Q: The target is a short-chain dehydrogenase from Oxalobacteraceae: MNSSLPRKVILIAGASRGAGPDTARQLAQQGHHVVLGARRSHRLQGLVNEIRKAGGSAEWYALDVNQPVEMQAFLAFAEDVHKRVDVVIHN

The starting minibinder is: MAIYLLKIYYYEDGKLKIVVKEITKEEYKEAKKAVKELDALVVPEKLVEGSKQLVEKNPIFKKAGKGIRKDAKIIAVAVTSTEDKDN

Predicted structure:
């Protein structure tokens, strides 16, 4: 309920699998911005829509974590657009 | 052939940086247990503090993080494998 805490920017690599979706929902519910990275990120659109419908903040980013250049681009994107990266979760 | 990577994310002089080190399969197995326990917390402040503790105290992460300044802010750690095709 109370959202007086600073909003954090949280990157989740591999967000479409395992505990990734539940982790994203929980962190968004806490008031944080969640950037969901996966190879098939268009499938994350449903999750992003769900989070936004619940009042949360999320976006997706196409990412292969095994490609170092893509991972660096992901970090640079987040820093450039959001000016901070507080946590990275690899799922 | 599978490749095992250890990653440390940190801020140094206001810039986001990453250390990436290739590690052995044995190191990966051990380090992954610690990271899974940490990631289960789902609390940003605890994830950051736990990542810092791993870099300070766990031999595998400590070795990988030797070049990081003491005043840097550790924000995350991870281990990945090319055998894990579920990205």
């Amino acid at each position: 309920m109370n959202s007086s805490l600073p909003r954090k920017v949280i990157l989740i690599a591999g967000a479409s699998r395992g505990a990734g979706p539940d982790t994203a929902r929980q962190l968004a519910q806490q008031g944080h911005h969640v950037v969901l990275g996966a190879r098939r990120s268009h499938r994350l659109q449903g999750l992003v829509n769900e989070i936004r419908k619940a009042g949360g903040s999320a976006e997706w980013y196409a990412l292969d974590v095994n490609q170092p250049v893509e991972m660096q681009a992901f970090l640079a994107f987040a820093e450039d657009v959001h000016k901070r990266v507080d946590v990275v979760i690899h799922n | 052939m599978a490749i095992y990577l250890l990653k440390i994310y940190y801020y140094e002089d206001g810039k986001l940086k990453i250390v990436v080190k290739e590690i052995t399969k044995e190191e990966y197995k051990e380090a992954k247990k610690a990271v899974k326990e940490l990631d289960a917390l789902v609390v940003p402040e605890k994830l950051v503090e736990g990542s810092k503790q791993l870099v300070e105290k766990n031999p595998i992460f400590k070795k990988a993080g030797k070049g990081i300044r003491k005043d840097a802010k550790i924000i995350a750690v991870a281990v990945t494998s090319t055998e894990d095709k579920d990205n």

A: Structures and outcomes alike are computed predictions here, not laboratory measurements.

Q: Binder N87 sits in the terminal loop, with no assignable contacts because the starting design has no reliable placement. What happens to predicted binding with N87H?

A: It's roughly unchanged, so the start stays. The binder's placement remains uncertain with histidine.

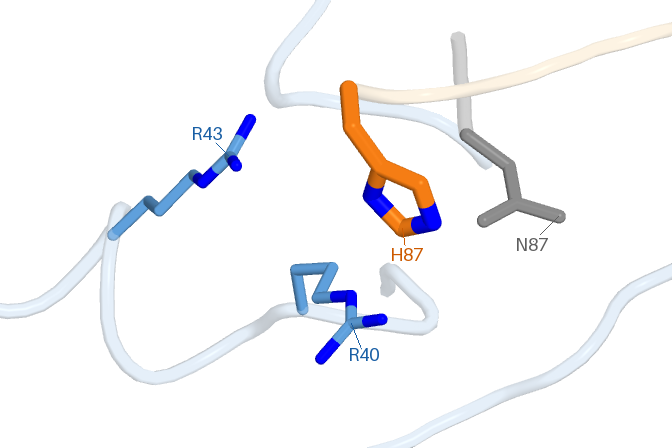
N87H near target R40 and R43, with the old binder laid onto the new pose, the old side chain gray, the new one orange and target residues blue. These views use one predicted model apiece and draw its polar contacts as dashes; a bond that most other predictions lack is treated as absent in the text.

Q: Binder D84, in the same loop, has no known partner either. Would D84H give me a better predicted binder?

A: No, an equivalent one, and it isn't kept. Removing this negative charge still leaves the pose unresolved.

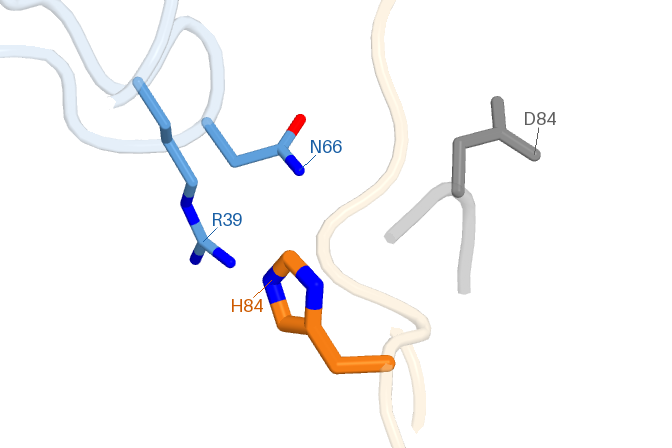
D84H near target R39 and N66, with the old binder laid onto the new pose.

Q: Binder D39 lies in the first helix, its contacts also unknown. Is D39N a predicted gain, loss or neutral for binding?

A: A gain, and it becomes the best design so far. The binder now has a defined pose, with N39 hydrogen-bonding to the backbone of target H90. The amide may help because it can donate a hydrogen bond, which charged aspartate cannot.

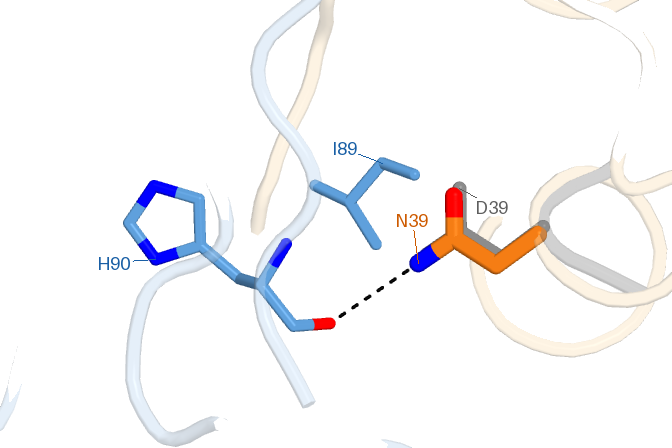
D39N with target I89 and H90.

Q: Binder Y9, on the first strand, rests against target M71, L75, V88 and H90, hydrogen-bonding to the last. Binder E45, in the second helix, forms a salt bridge with target K8. How would you classify Y9E+E45F for predicted affinity?

A: Strongly detrimental, so both are dropped. The pose becomes uncertain. Putting a charge on a hydrophobic patch and removing a salt bridge could each hurt, but their effects can't be separated.

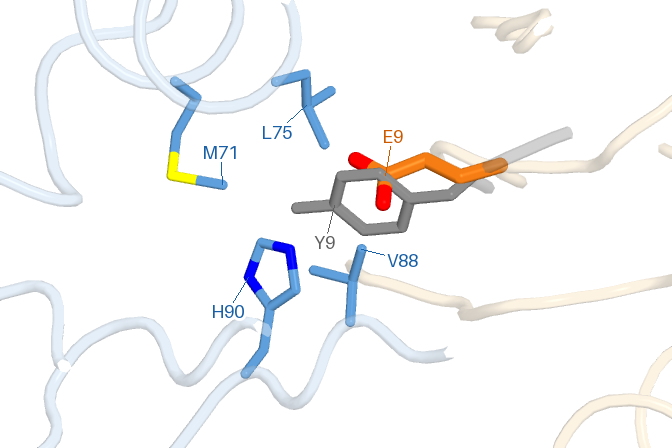
Y9E with target M71, L75, V88 and H90.

Q: Binder T82, in the terminal loop, grazes target N66. What happens to modelled binding with T82N?

A: Nothing really, so threonine stays. Asparagine finds no consistent partner, suggesting that the original contact contributes little.

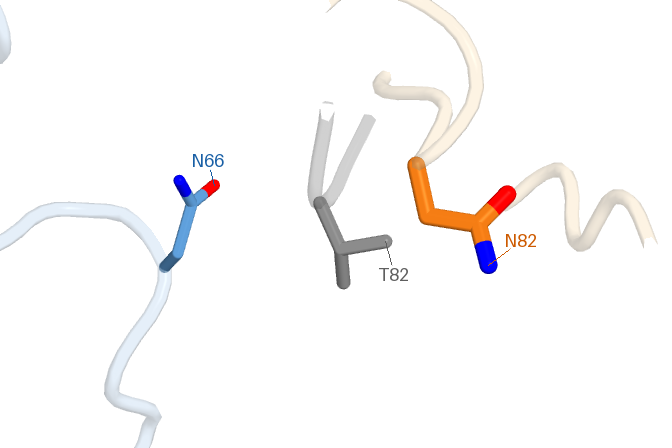
T82N with target N66.

Q: Would T82R, at that same light contact with target N66, give me a better predicted binder?

A: No, an equivalent one, and it isn't adopted. Arginine does lie against target N66, but perhaps restraining such a flexible side chain offsets the added contact.

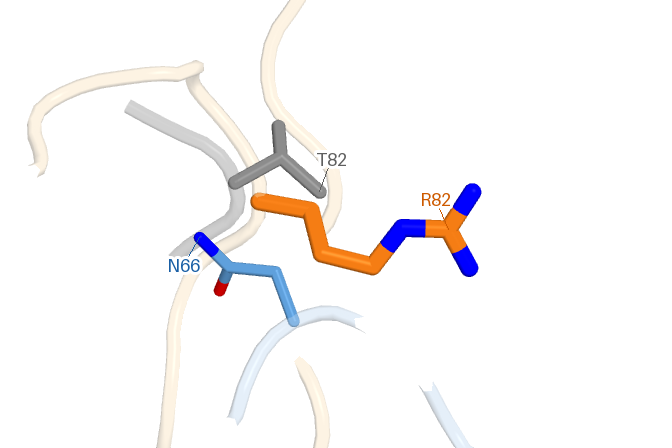
T82R with target N66.

Q: Binder A76, on the third strand, sits against target V88. Label A76L as a gain, loss or neutral for computed binding.

A: Loss, so it is set aside. The binder no longer settles into a reliable pose, possibly because leucine is too bulky for the space between the strands.

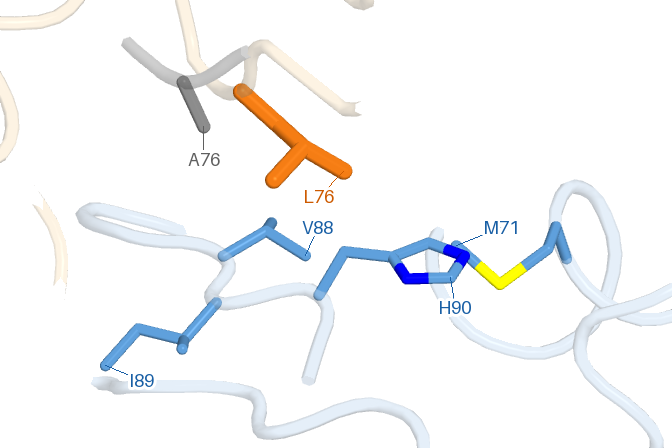
A76L with target M71, V88, I89 and H90.

Q: Binder P44, in the second helix, nestles against target K8, L27 and H32. Is P44E enhancing, neutral or detrimental for predicted affinity?

A: Detrimental, so proline stays. With no dependable pose, the new contacts are unknown. The compact, nonpolar ring probably suits target L27 better than a carboxylate does, even with a lysine nearby.

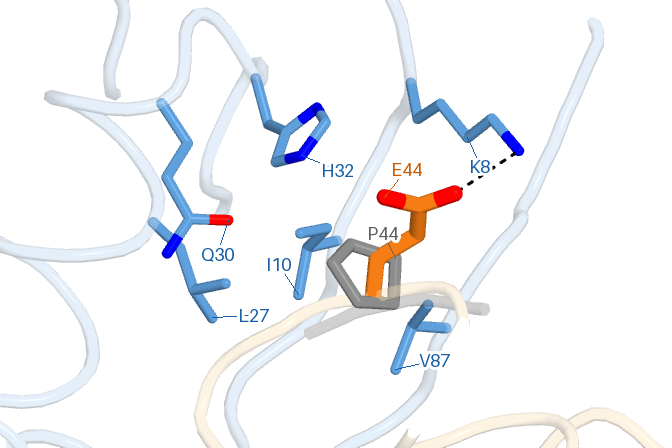
P44E with target K8, I10, L27, Q30, H32 and V87.

Q: Back at binder A76, against target V88, what happens to predicted binding with A76G?

A: It improves greatly, giving the best design so far. Glycine only brushes target V88, but neighbouring binder I75 now packs against that valine and makes a backbone-to-backbone hydrogen bond with it. Binder K7 gains packing against target H90, while binder Y9 loses it. Removing the methyl group likely lets the strands come close enough to pair, which also fits the leucine result.

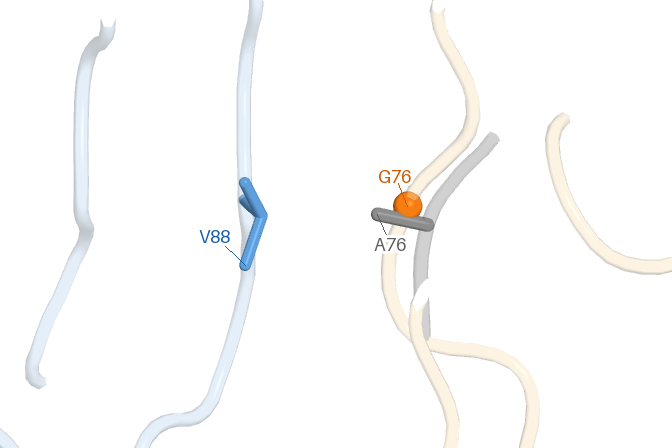
A76G with target V88.

Q: Binder I18, on the second strand, contacts target L75, and binder T80, on the third, contacts target H90. Would I18L+T80N give me a better predicted binder?

A: Yes, and both carry forward. L18 reaches target M71 as well as L75, while N80 stays against target H90 and hydrogen-bonds to target N66. Elsewhere, binder E45 gains a salt bridge with target K8, and binder T82 settles against target N66. Broader hydrophobic contact and the new polar bonds may both help, but neither edit is tested alone.

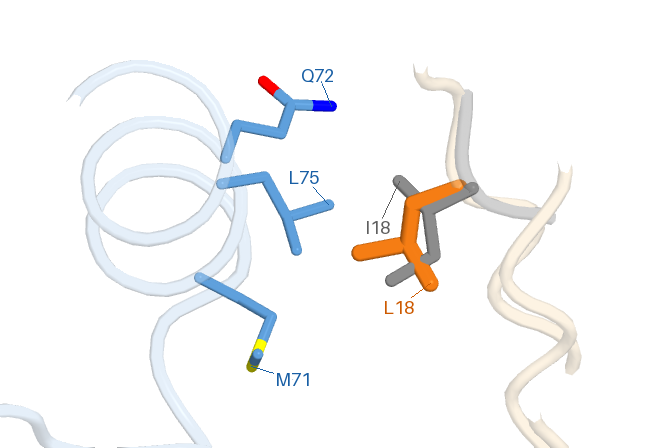
I18L with target M71, Q72 and L75.

Q: Binder L16, on the second strand, touches target L75 and V85, while binder N39 bonds to the backbone of target H90. Is L16M+N39D a predicted gain, loss or neutral?

A: A large loss, and neither is kept. M16 retains leucine's partners, but D39 lies against target I89 without the hydrogen bond. Salt bridges from binder E45 to target K8 and binder D84 to target R17 also disappear. The earlier D39N result makes aspartate the likelier cause, though methionine may contribute.

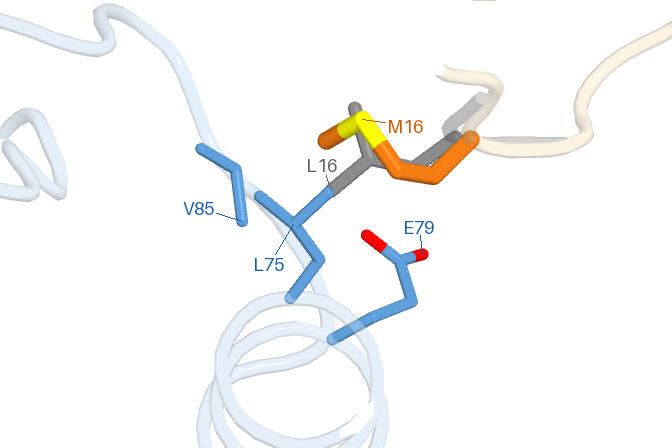
L16M with target L75, E79 and V85.

Q: Binder V77, on the third strand, makes only glancing contact with target V88. Classify the effect of V77E on modelled affinity.

A: Strongly detrimental, so valine stays. The binder can't be placed reliably, which so light a contact doesn't explain. Valine favors strands and may support the binder's own fold where a charge cannot.

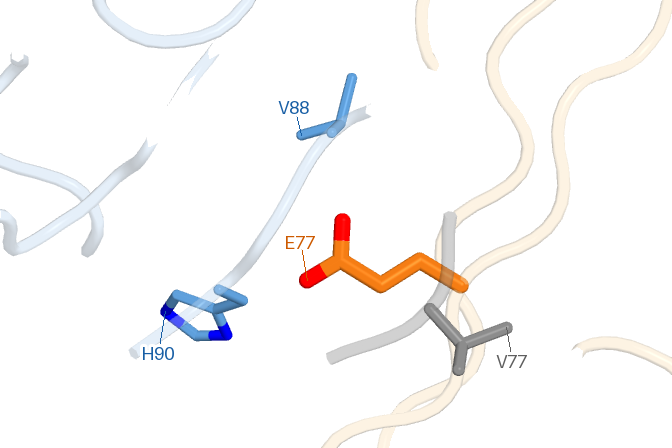
V77E with target V88 and H90.

Q: Binder K7, on the first strand, hydrogen-bonds to the backbone of target V65. Both it and binder A78, on the third strand, touch target H90. What happens to predicted binding with K7W+A78G?

A: It improves, and the pair joins the best design so far. W7 gives up the hydrogen bond but covers target P68, M71 and H90, while G78 just skims H90. Binder L18 and V20 gain contacts with target Q72 and P68 respectively, and binder N80 hydrogen-bonds to target H90. The broad ring plausibly suits this largely nonpolar surface, and glycine may make room, but the credit can't be divided.

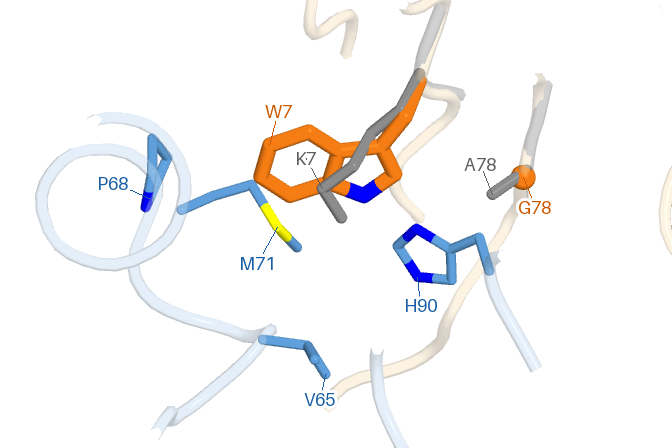
K7W+A78G with target V65, P68, M71 and H90.

Q: Binder L16 now meets target L75, E79 and V85, and binder G78 hardly reaches target H90. Would L16F+G78N give me a better predicted binder?

A: No, a far worse one, so both are discarded. N78 packs against target H90 and hydrogen-bonds to its backbone and side chain. However, F16 keeps only target L75, and binder L18 loses target M71. Either larger side chain might disturb the fit by more than the new bonds repay.

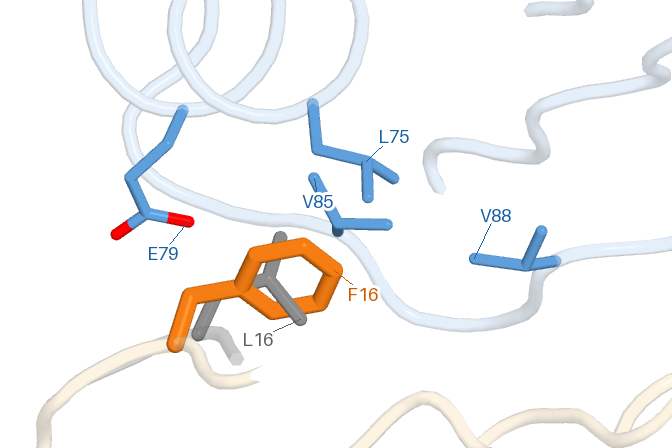
L16F with target L75, E79, V85 and V88.

Q: Binder V48, in the second helix, lightly touches target D86 and V87, as binder G76 does target V88. Label V48I+G76A as a gain, loss or neutral for predicted binding.

A: Loss, and neither carries forward. I48 presses against target V87 and A76 against target V88, but binder I75 loses its packing with target D86 and V88 and its backbone bond to V88. The methyl group probably holds the strands apart again, although a cost from isoleucine can't be excluded.

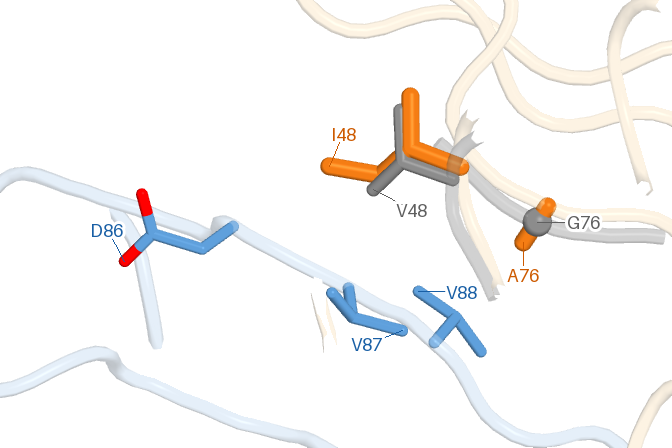
V48I+G76A with target D86, V87 and V88.

Q: Binder Y9 lies against target M71, L75 and V88 and hydrogen-bonds to target H90. Is Y9H enhancing, neutral or detrimental for computed affinity?

A: Neutral, so tyrosine stays. Histidine keeps those contacts, although binder L18, N39 and I75 lose packing against target M71, I89 and V88 respectively. Another aromatic ring that can hydrogen-bond seems sufficient.

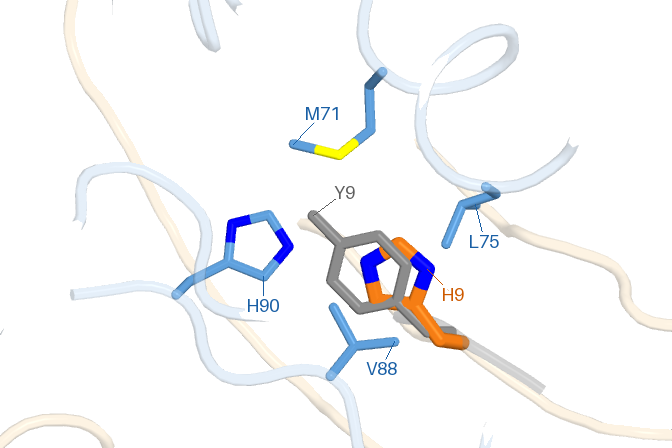
Y9H with target M71, L75, V88 and H90.

Q: Which design ranks best overall?

A: The one carrying K7W+I18L+D39N+A76G+A78G+T80N. It has a confidently modelled interface and is predicted to bind far better than the start: MAIYLLWIYYYEDGKLKLVVKEITKEEYKEAKKAVKELNALVVPEKLVEGSKQLVEKNPIFKKAGKGIRKDAKIIGVGVNSTEDKDN

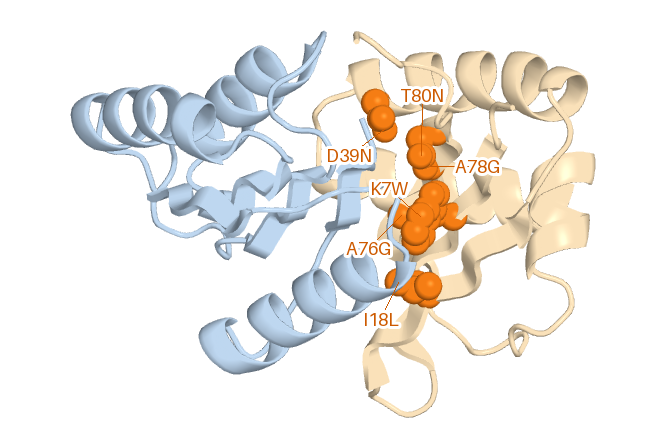
The final complex, with the target pale blue, the binder pale orange and side chains that differ from the start as orange spheres.

Q: What does this target want from a binder?

A: The predictions favor close backbone pairing between binder I75 and target V88, with glycine at binder 76, and an amide at binder 39 to bond with the backbone of target H90.

They also favor covering target P68, M71, L75 and V85 with aromatic and aliphatic side chains: tyrosine or histidine at binder 9, tryptophan at 7, and leucines at 16 and 18. Binder N80 adds polar bonds to target N66 and H90. The support for binder W7 with G78, and L18 with N80, comes only as pairs.

On the binder, they favor keeping P44 and V77 and avoiding bulk at 76 or negative charge at 39, 44 and 77. Y9E+E45F and L16F+G78N are disfavored as combinations, while the loop edits tried at 82, 84 and 87 make little predicted difference.